# Minibinder variants against prohead protease

The target is prohead protease.

Target sequence: MDKKKYLLKVLNSKEIIDMLPDKRVYFLHAVNPDKKLYLEYEIVNEYGVEYSEGNEDYTTYIVQLDIFSTGDYTELENTVKRIMIHNGFNRDMAADLYEKETGLYHCAMRFNISLPMD

Starting minibinder sequence: MLRVKLDLDVNGKIFPLTAYRKGDRARIEPSDDTPEAERIVKKVFVKLAVPIMRNATKKNIGKKYRYYLPREGFDVIFQILEAKEVPDN

The two are predicted to dock like this:
């Protein structure tokens, strides 16, 4: 199972999906989501140049999850964090943001998973 | 909580930014810049919060770190200007 399919399998867990009005997660960009609460995911590939300190026999995959909500996203965030960690991801950081133009609260979550090459 | 002041050079244009970290959570101060500037800063912070906060130490003040964000087409250089513990309550 490739890493994108694995990530999607983890995010499609019943506990996560049951919290989402749309009963699905969105890859990269949600088209016409229920603004009350939705989740976007991606595997991040923005390191094109230096300041990386890649080391050896492991491939690290960086995952970005973005929660958007007109209200409180705390319960979804906690559930996603717990399920991601249970499935072998490490939590890097979460950023809490607000977009005035859309009225949406935004939680940007970053995780990683390191897999051995051999 | 850690207060971090930095400059973001995004495609040659400088955006000053103040951010805060407590544990594994981060946020940025609201800006009264244009909506476009605010959007750019948020997009950069969403992607680079981890390397920013990882390097936000007194030893790294003045150092520059370069990243390329391919989906956005942003060539980003950030420079830590302050990393200071402040009261969080």
């Amino acid at each position: 199972m490739d890493k994108k399919k694995y990530l999607l399998k983890v995010l499609n867990s019943k506990e996560i999906i049951d919290m989402l009005p749309d009963k699905r997660v969105y890859f990269l960009h949600a088209v016409n989501p229920d603004k009350k609460l939705y989740l976007e995911y991606e595997i991040v590939n923005e390191y094109g140049v230096e300041y990386s300190e890649g080391n050896e026999d492991y491939t690290t995959y960086i995952v970005q999850l973005d929660i958007f909500s007109t209200g409180d996203y705390t319960e979804l965030e906690n559930t996603v964090k717990r399920i991601m960690i249970h499935n072998g991801f490490n939590r890097d950081m979460a950023a809490d943001l607000y977009e005035k133009e859309t009225g949406l609260y935004h939680c940007a979550m970053r995780f990683n998973i390191s897999l051995p090459m051999d | 909580m850690l207060r971090v002041k930095l400059d973001l050079d995004v495609n040659g244009k400088i955006f000053p930014l103040t951010a805060y970290r407590k544990g594994d959570r981060a946020r940025i101060e609201p800006s009264d810049d244009t909506p476009e500037a605010e959007r750019i800063v948020k997009k950069v912070f969403v992607k680079l919060a981890v390397p920013i906060m990882r390097n936000a130490t007194k030893k790294n003040i003045g150092k520059k770190y370069r990243y390329y964000l391919p989906r956005e087409g942003f060539d980003v250089i950030f420079q830590i200007l302050e990393a200071k513990e402040v009261p969080d309550n």

Every structure and every effect on binding described here is a computed prediction rather than a measurement.

## 1. p.Ala26Lys and p.Arg66Thr

With p.Ala26Lys and p.Arg66Thr, the binder is predicted to bind more weakly than the starting design, which remains the template (the best design so far). Binder Ala26 forms backbone hydrogen bonds with target Ala94 and Asp96 and rests against target Met93, while binder Arg66 only grazes target Val49. The variant cannot be placed on the target with confidence. A long, charged lysine may disrupt the strand pairing, but neither mutation is tested alone.

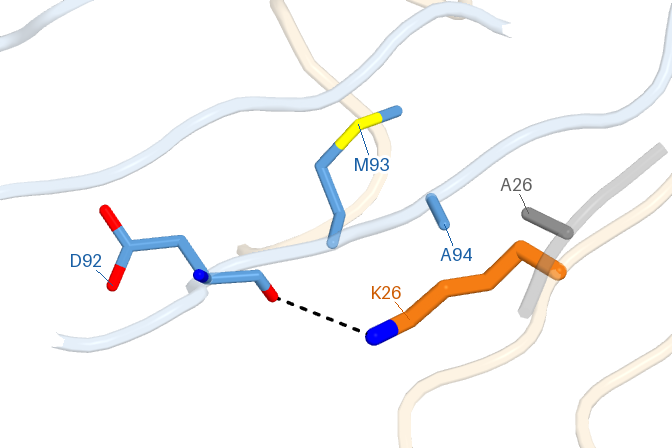
p.Ala26Lys beside target Asp92, Met93 and Ala94, with the old side chain in gray, the new one in orange and target residues in blue. Here and below, any dashes link polar atoms that lie close in one sampled model; only those that persist from model to model count as bonds in the text.

## 2. p.Glu38Pro

The p.Glu38Pro variant is predicted to bind about as tightly as the template and is not kept. Glu38, in the binder's first helix, only brushes target Lys100, and proline makes no lasting contact, so there seems to be little to lose.

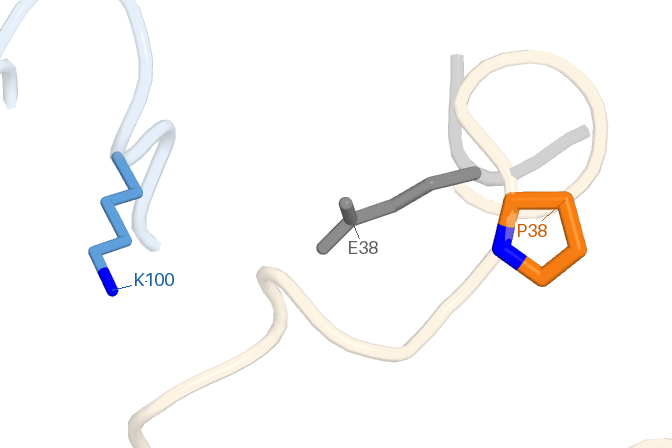
p.Glu38Pro near target Lys100.

## 3. p.Ala49Phe

With p.Ala49Phe, the design is expected to be a far stronger binder, and it becomes the template. Binder Ala49 hardly reaches target Met93, whereas phenylalanine extends from the helix across target Met93, Ala94, Ala95, Ala108 and Arg110. The target's small alanines probably leave a shallow hydrophobic hollow that the ring fills. Nearby packing shifts too: binder Val50 replaces binder Ala26 against target Met93, and binder Phe45 leaves target Ala95.

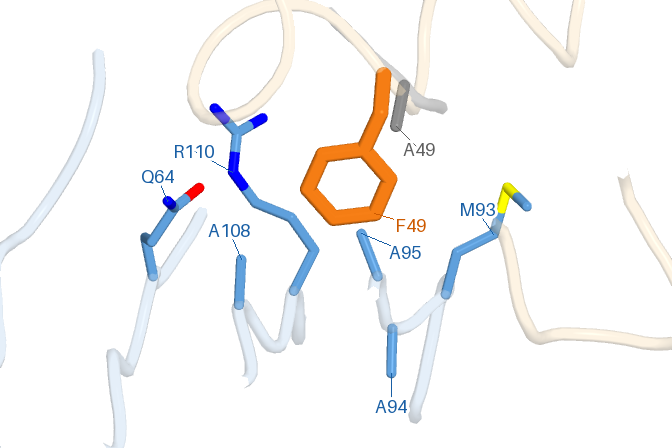
p.Ala49Phe among target Gln64, Met93, Ala94, Ala95, Ala108 and Arg110.

## 4. p.Glu38Asp and p.Val46Ala

The variant carrying p.Glu38Asp and p.Val46Ala is predicted to bind more tightly, and both mutations enter the template. Binder Glu38 has by now a salt bridge with target Lys100; the shorter aspartate still lies against that lysine but hydrogen-bonds to its backbone instead. Binder Ala46 keeps its backbone hydrogen bond to target Gln64 and gives up valine's packing against target Leu97 and His106. Meanwhile, binder Phe45 settles onto target Ala95 and Leu97. The smaller alanine may let the helix seat better, though either mutation could be responsible.

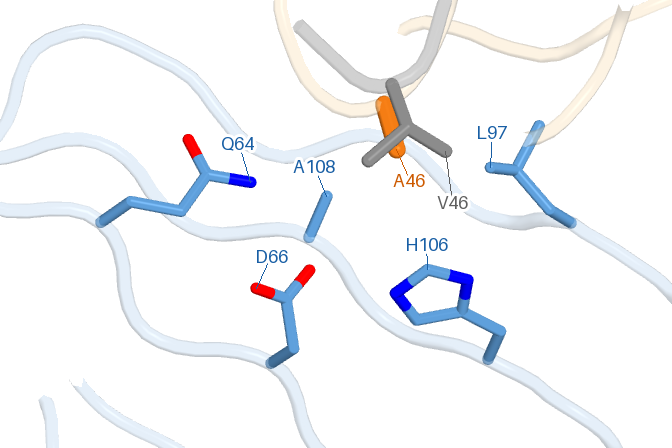
p.Val46Ala with target Gln64, Asp66, Leu97, His106 and Ala108.

## 5. p.Met53Asn and p.Phe74Trp

Combining p.Met53Asn with p.Phe74Trp gives what is expected to be a far weaker binder, so the template stands. Binder Met53 lies against target Met93, while binder Phe74 has no stable contact with the target. No reliable bound arrangement emerges for the variant. Polar asparagine may remove useful hydrophobic packing, the larger tryptophan may strain the binder's fold, or both.

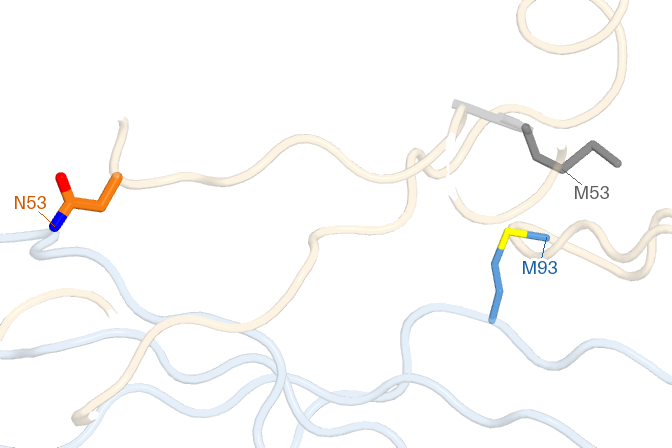
p.Met53Asn beside target Met93, with the variant laid onto the template's pose.

## 6. p.Ser31Ala

Predicted binding is essentially unchanged by p.Ser31Ala, which is not carried forward. This binder loop residue hydrogen-bonds to target Lys100 through its backbone, and alanine does the same, so the serine hydroxyl appears dispensable.

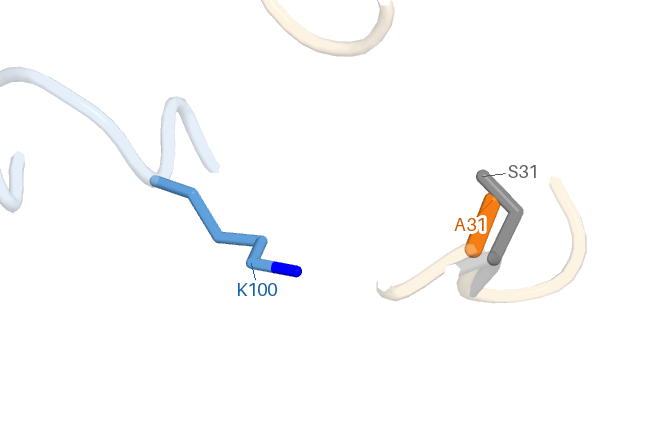
p.Ser31Ala next to target Lys100.

## 7. p.Asp38Gln and p.Ala46Leu

With p.Asp38Gln and p.Ala46Leu, the design is predicted to bind far more weakly, and neither mutation is kept. Binder Gln38 loses the hold on target Lys100. Binder Leu46 retains the backbone bond to target Gln64 and reaches target His106. Elsewhere, binder Ala26 and Phe45 come away from target Ala95, and binder Arg39 loses its salt bridge with target Glu101. Leucine's bulk plausibly props the helix off the target's sheet, although losing the aspartate may also matter.

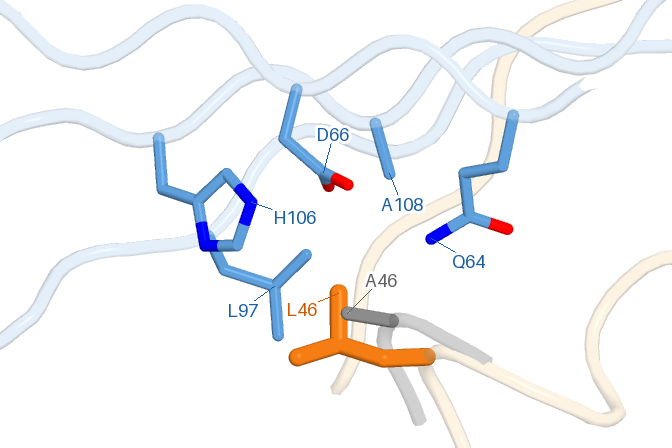
p.Ala46Leu with target Gln64, Asp66, Leu97, His106 and Ala108.

## 8. p.Arg39Lys and p.Arg71Glu

The p.Arg39Lys and p.Arg71Glu variant is expected to be a comparable binder, leaving the template as it is. Binder Lys39 preserves the positive charge and the salt bridge to target Glu101. Binder Glu71 gives up arginine's packing against target Leu28 and brings a like charge close to target Glu42. The apparent tolerance may reflect a loop's freedom to adjust.

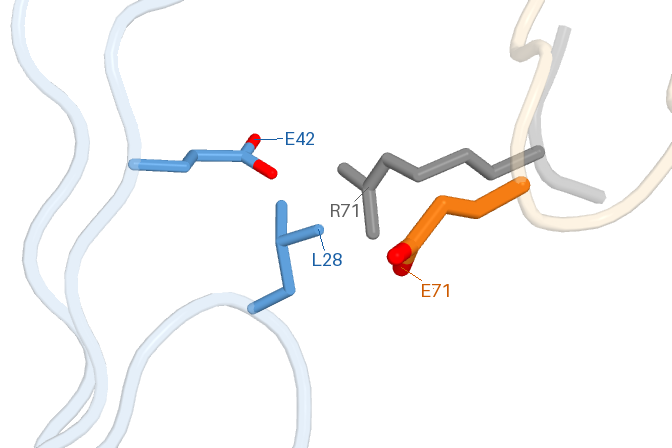
p.Arg71Glu near target Leu28 and Glu42.

## 9. p.Arg27Lys and p.Phe49Met

Together, p.Arg27Lys and p.Phe49Met leave predicted binding about level and are not adopted. Either basic residue at binder position 27 only skims target Asp96. Binder Met49 covers much the same patch as phenylalanine, exchanging target Arg110 for target Met109, although binder Ala26 and Val50 lose some packing. This suggests that filling the hollow does not require an aromatic ring.

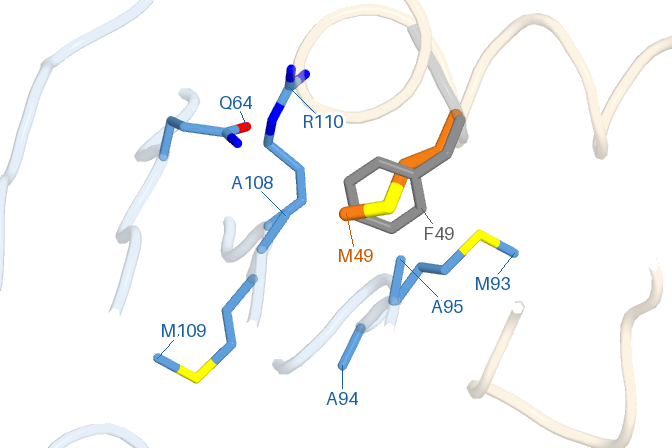
p.Phe49Met among target Met93, Ala94, Ala95, Ala108, Met109 and Arg110.

## 10. p.Ala46Trp and p.Arg71Ile

A design with p.Ala46Trp and p.Arg71Ile is expected to be a much weaker binder, and the template is retained. Binder Trp46 adds hydrogen bonds to target Asp66 and His106 and presses against both, as well as target Phe68. However, binder Asp38 loses target Lys100, binder Ala26 leaves target Ala95, and binder Ile71 fails to reach target Leu28. Since variant 8 tolerates losing that last contact, crowding by tryptophan is the likelier cause. New local contacts need not improve an interface as a whole.

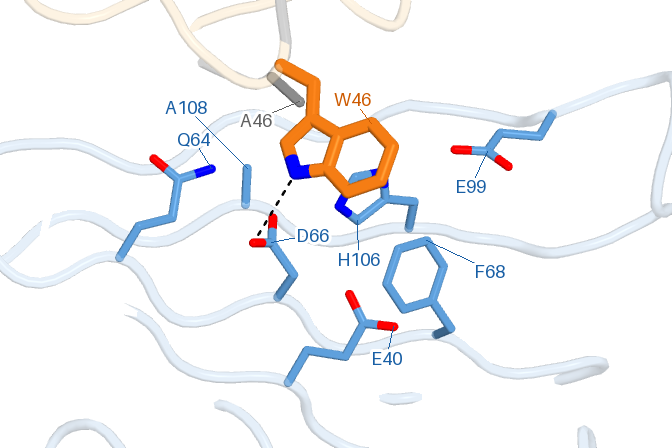
p.Ala46Trp with target Gln64, Asp66, Phe68 and His106.

## 11. p.Ala26Thr and p.Asp38Glu

With p.Ala26Thr and p.Asp38Glu, the binder is predicted to bind about as tightly as before, so the template stays. Binder Thr26 preserves the strand pairing and adds a hydrogen bond to the backbone of target Ala94, while binder Glu38 keeps only a glancing contact with target Lys100. Binder Lys42 shifts its packing from target Leu97 to Tyr98. Unless the two mutations offset each other, restoring glutamate costs little, which hints that p.Val46Ala matters more in variant 4.

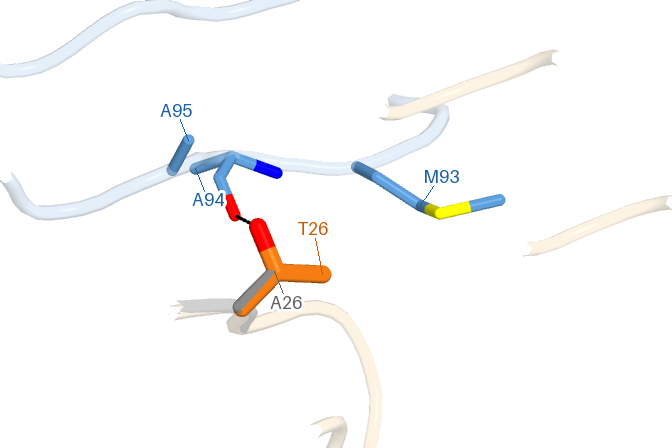
p.Ala26Thr beside target Met93, Ala94 and Ala95.

## 12. p.Phe45Asn and p.Val50Leu

The variant with p.Phe45Asn and p.Val50Leu is predicted to bind much more weakly and is set aside. Binder Phe45 covers target Ala95 and Leu97, whereas asparagine scarcely reaches the leucine. Binder Leu50 keeps valine's contacts with target Met93 and Arg110 and adds target Asp92. Binder Asp38 and Lys42 lose their hydrogen bonds to the target backbone. Losing the ring's hydrophobic cover is a plausible cause, but the larger residue at position 50 could also displace the helix.

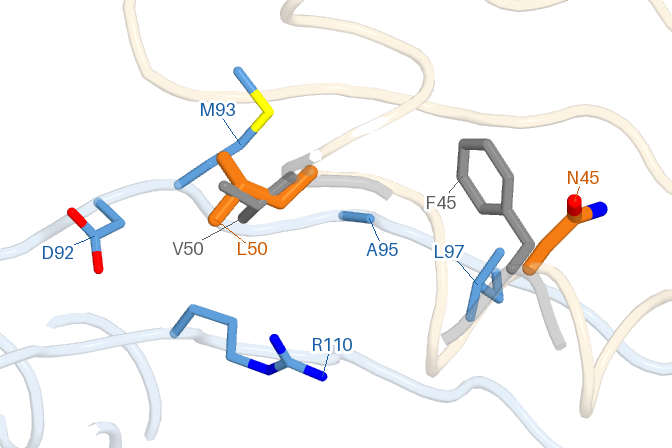
p.Val50Leu and p.Phe45Asn with target Asp92, Met93, Ala95, Leu97 and Arg110.

## 13. p.Pro35Arg

The p.Pro35Arg variant is expected to be neither a stronger nor a weaker binder and is not retained. Binder Pro35 sits just within reach of target Glu101. Arginine could in principle pair with that acid, but it forms no persistent contact with the target.

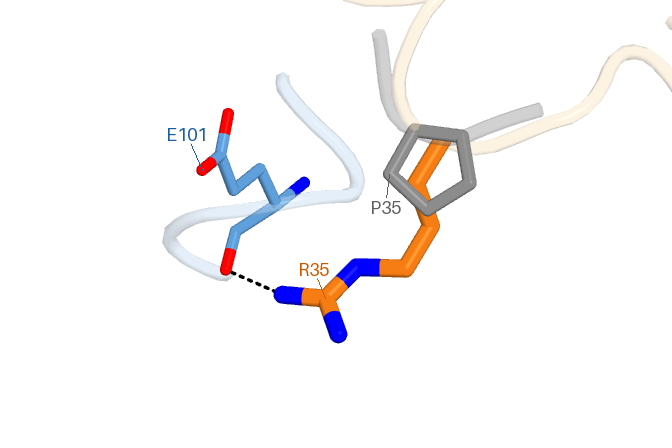
p.Pro35Arg near target Glu101.

## 14. p.Leu17Ala and p.Pro35Leu

Pairing p.Leu17Ala with p.Pro35Leu gives a design that is predicted to bind more tightly and becomes the template. Binder Leu35 leans on target Lys100, whose long aliphatic stem can suit a hydrophobic partner. Binder Phe49 also gains target Met109, while binder Ala26 and Ile28 lose their packing against target Ala95 and Leu97, respectively. Binder position 17 makes no sustained target contact before or after, so the new leucine offers the more direct explanation, but an effect of Ala17 through the fold remains possible.

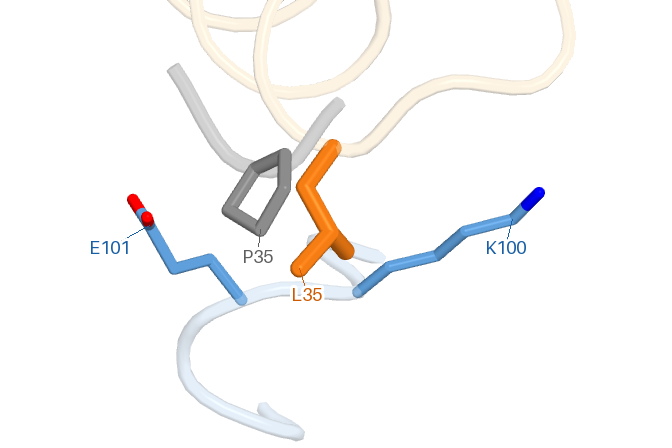
p.Pro35Leu beside target Lys100 and Glu101.

## 15. p.Ile28Val and p.Phe49His

With p.Ile28Val and p.Phe49His, the design is expected to be a similar binder, and the template is unchanged. Binder position 28 stays at the fringe of target Leu97. Binder His49 still covers target Met93, Ala94, Ala95 and Ala108, but no longer target Met109 or Arg110. Its new hydrogen bond to the backbone of target Ala108 may make up for the smaller footprint.

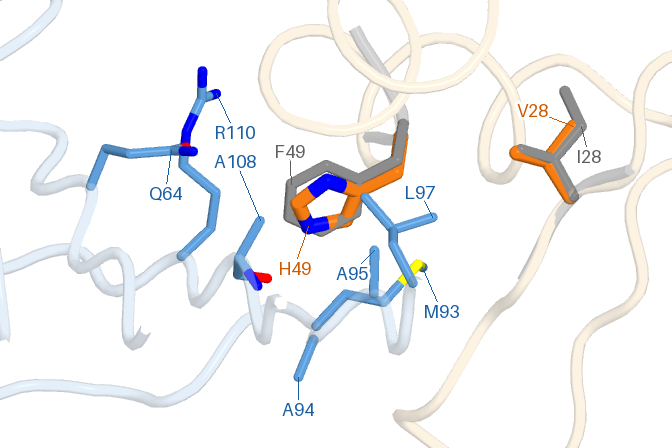
p.Phe49His and p.Ile28Val with target Met93, Ala94, Ala95, Leu97 and Ala108.

## 16. p.Asp33Val

Introducing p.Asp33Val makes little difference to predicted binding, and the template keeps its aspartate. The binder loop's salt bridge with target Lys100 gives way to a faint touch, and binder Arg71 loses a hydrogen bond to the backbone of target Leu28. The salt bridge may contribute little, as is common for charge pairs exposed to water.

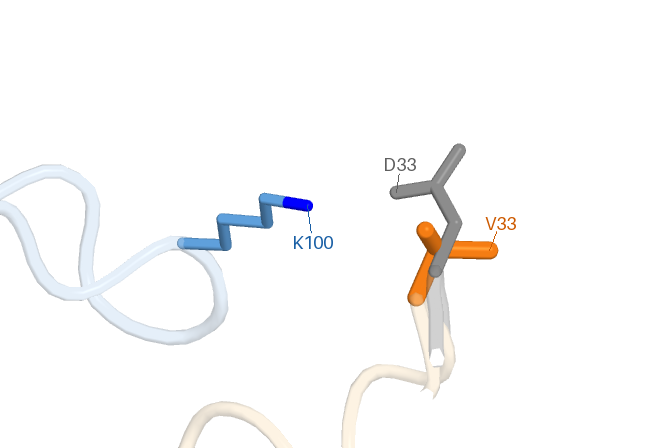
p.Asp33Val next to target Lys100.

## 17. p.Asp38Tyr and p.Tyr65Phe

The variant combining p.Asp38Tyr and p.Tyr65Phe is expected to be a weaker binder and is not kept. Binder Tyr38 still lies against target Lys100 but lacks aspartate's hydrogen bond to its backbone, and binder Leu35 loses its packing against the same lysine. Binder position 65 has no consistent target contact in either form. The bulky tyrosine may crowd the target loop, though an indirect effect of p.Tyr65Phe cannot be excluded.

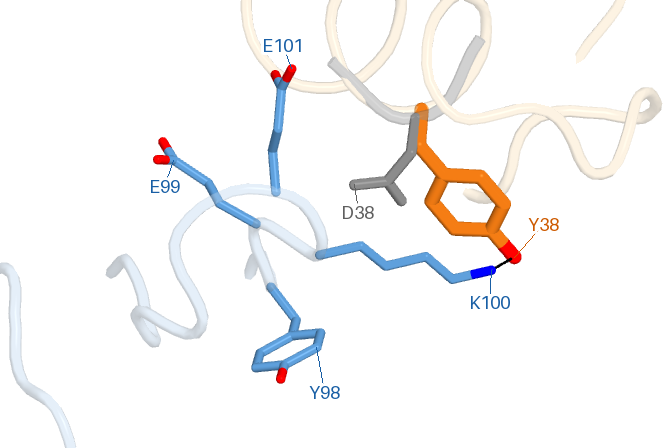
p.Asp38Tyr with target Tyr98, Glu99, Lys100 and Glu101.

## Final design

The best design overall is variant 14, which carries p.Leu17Ala, p.Pro35Leu, p.Glu38Asp, p.Val46Ala and p.Ala49Phe. It is predicted to bind far more tightly than the starting design, with a confidently modelled interface.

Final sequence: MLRVKLDLDVNGKIFPATAYRKGDRARIEPSDDTLEADRIVKKVFAKLFVPIMRNATKKNIGKKYRYYLPREGFDVIFQILEAKEVPDN

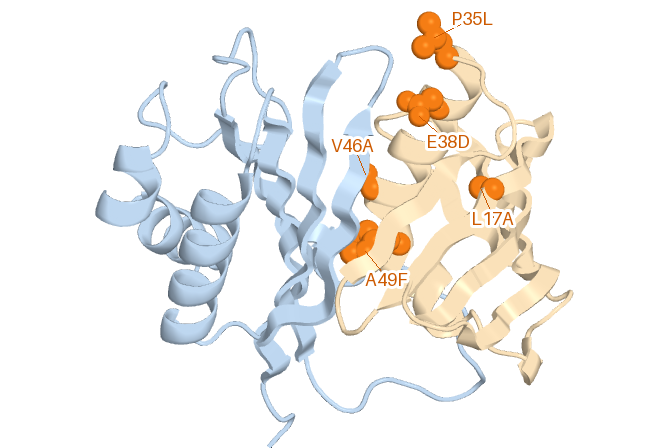
The whole final complex, with the target in pale blue, the binder in pale orange and side chains that differ from the start as orange spheres.

## What the target wants from a binder

The predictions favor a binder that pairs a strand with the target's sheet and lays a helix across its face. Binder Asp24 and Ala26 supply the backbone pairing around target Ala94 and Asp96. Salt bridges flank it, from binder Asp24 to target Lys81 and Arg91 and from binder Arg25 to target Glu77 and Asp96, though no variant tests them. Alanine or threonine fits binder position 26.

On the binder helix, the clearest preference is for a large side chain at position 49, over target Met93 to Ala95 and Ala108. Phenylalanine serves, and methionine and histidine appear comparable. Paired mutations suggest, less directly, a small alanine at 46 and hydrophobic residues at 45 and 53, with valine retained at 50. Near target Lys100, the favored design has binder Leu35 and Asp38, although glutamate is tolerated at 38.

The predictions argue against bulk at binder position 46, asparagine at 45 or 53, lysine at 26 and tyrosine or glutamine at 38, each seen only alongside another mutation. Binder positions 27, 28, 31, 33, 39 and 71 each accept a substitution with little predicted change, so the fit of the helix appears to matter more than peripheral charge pairs.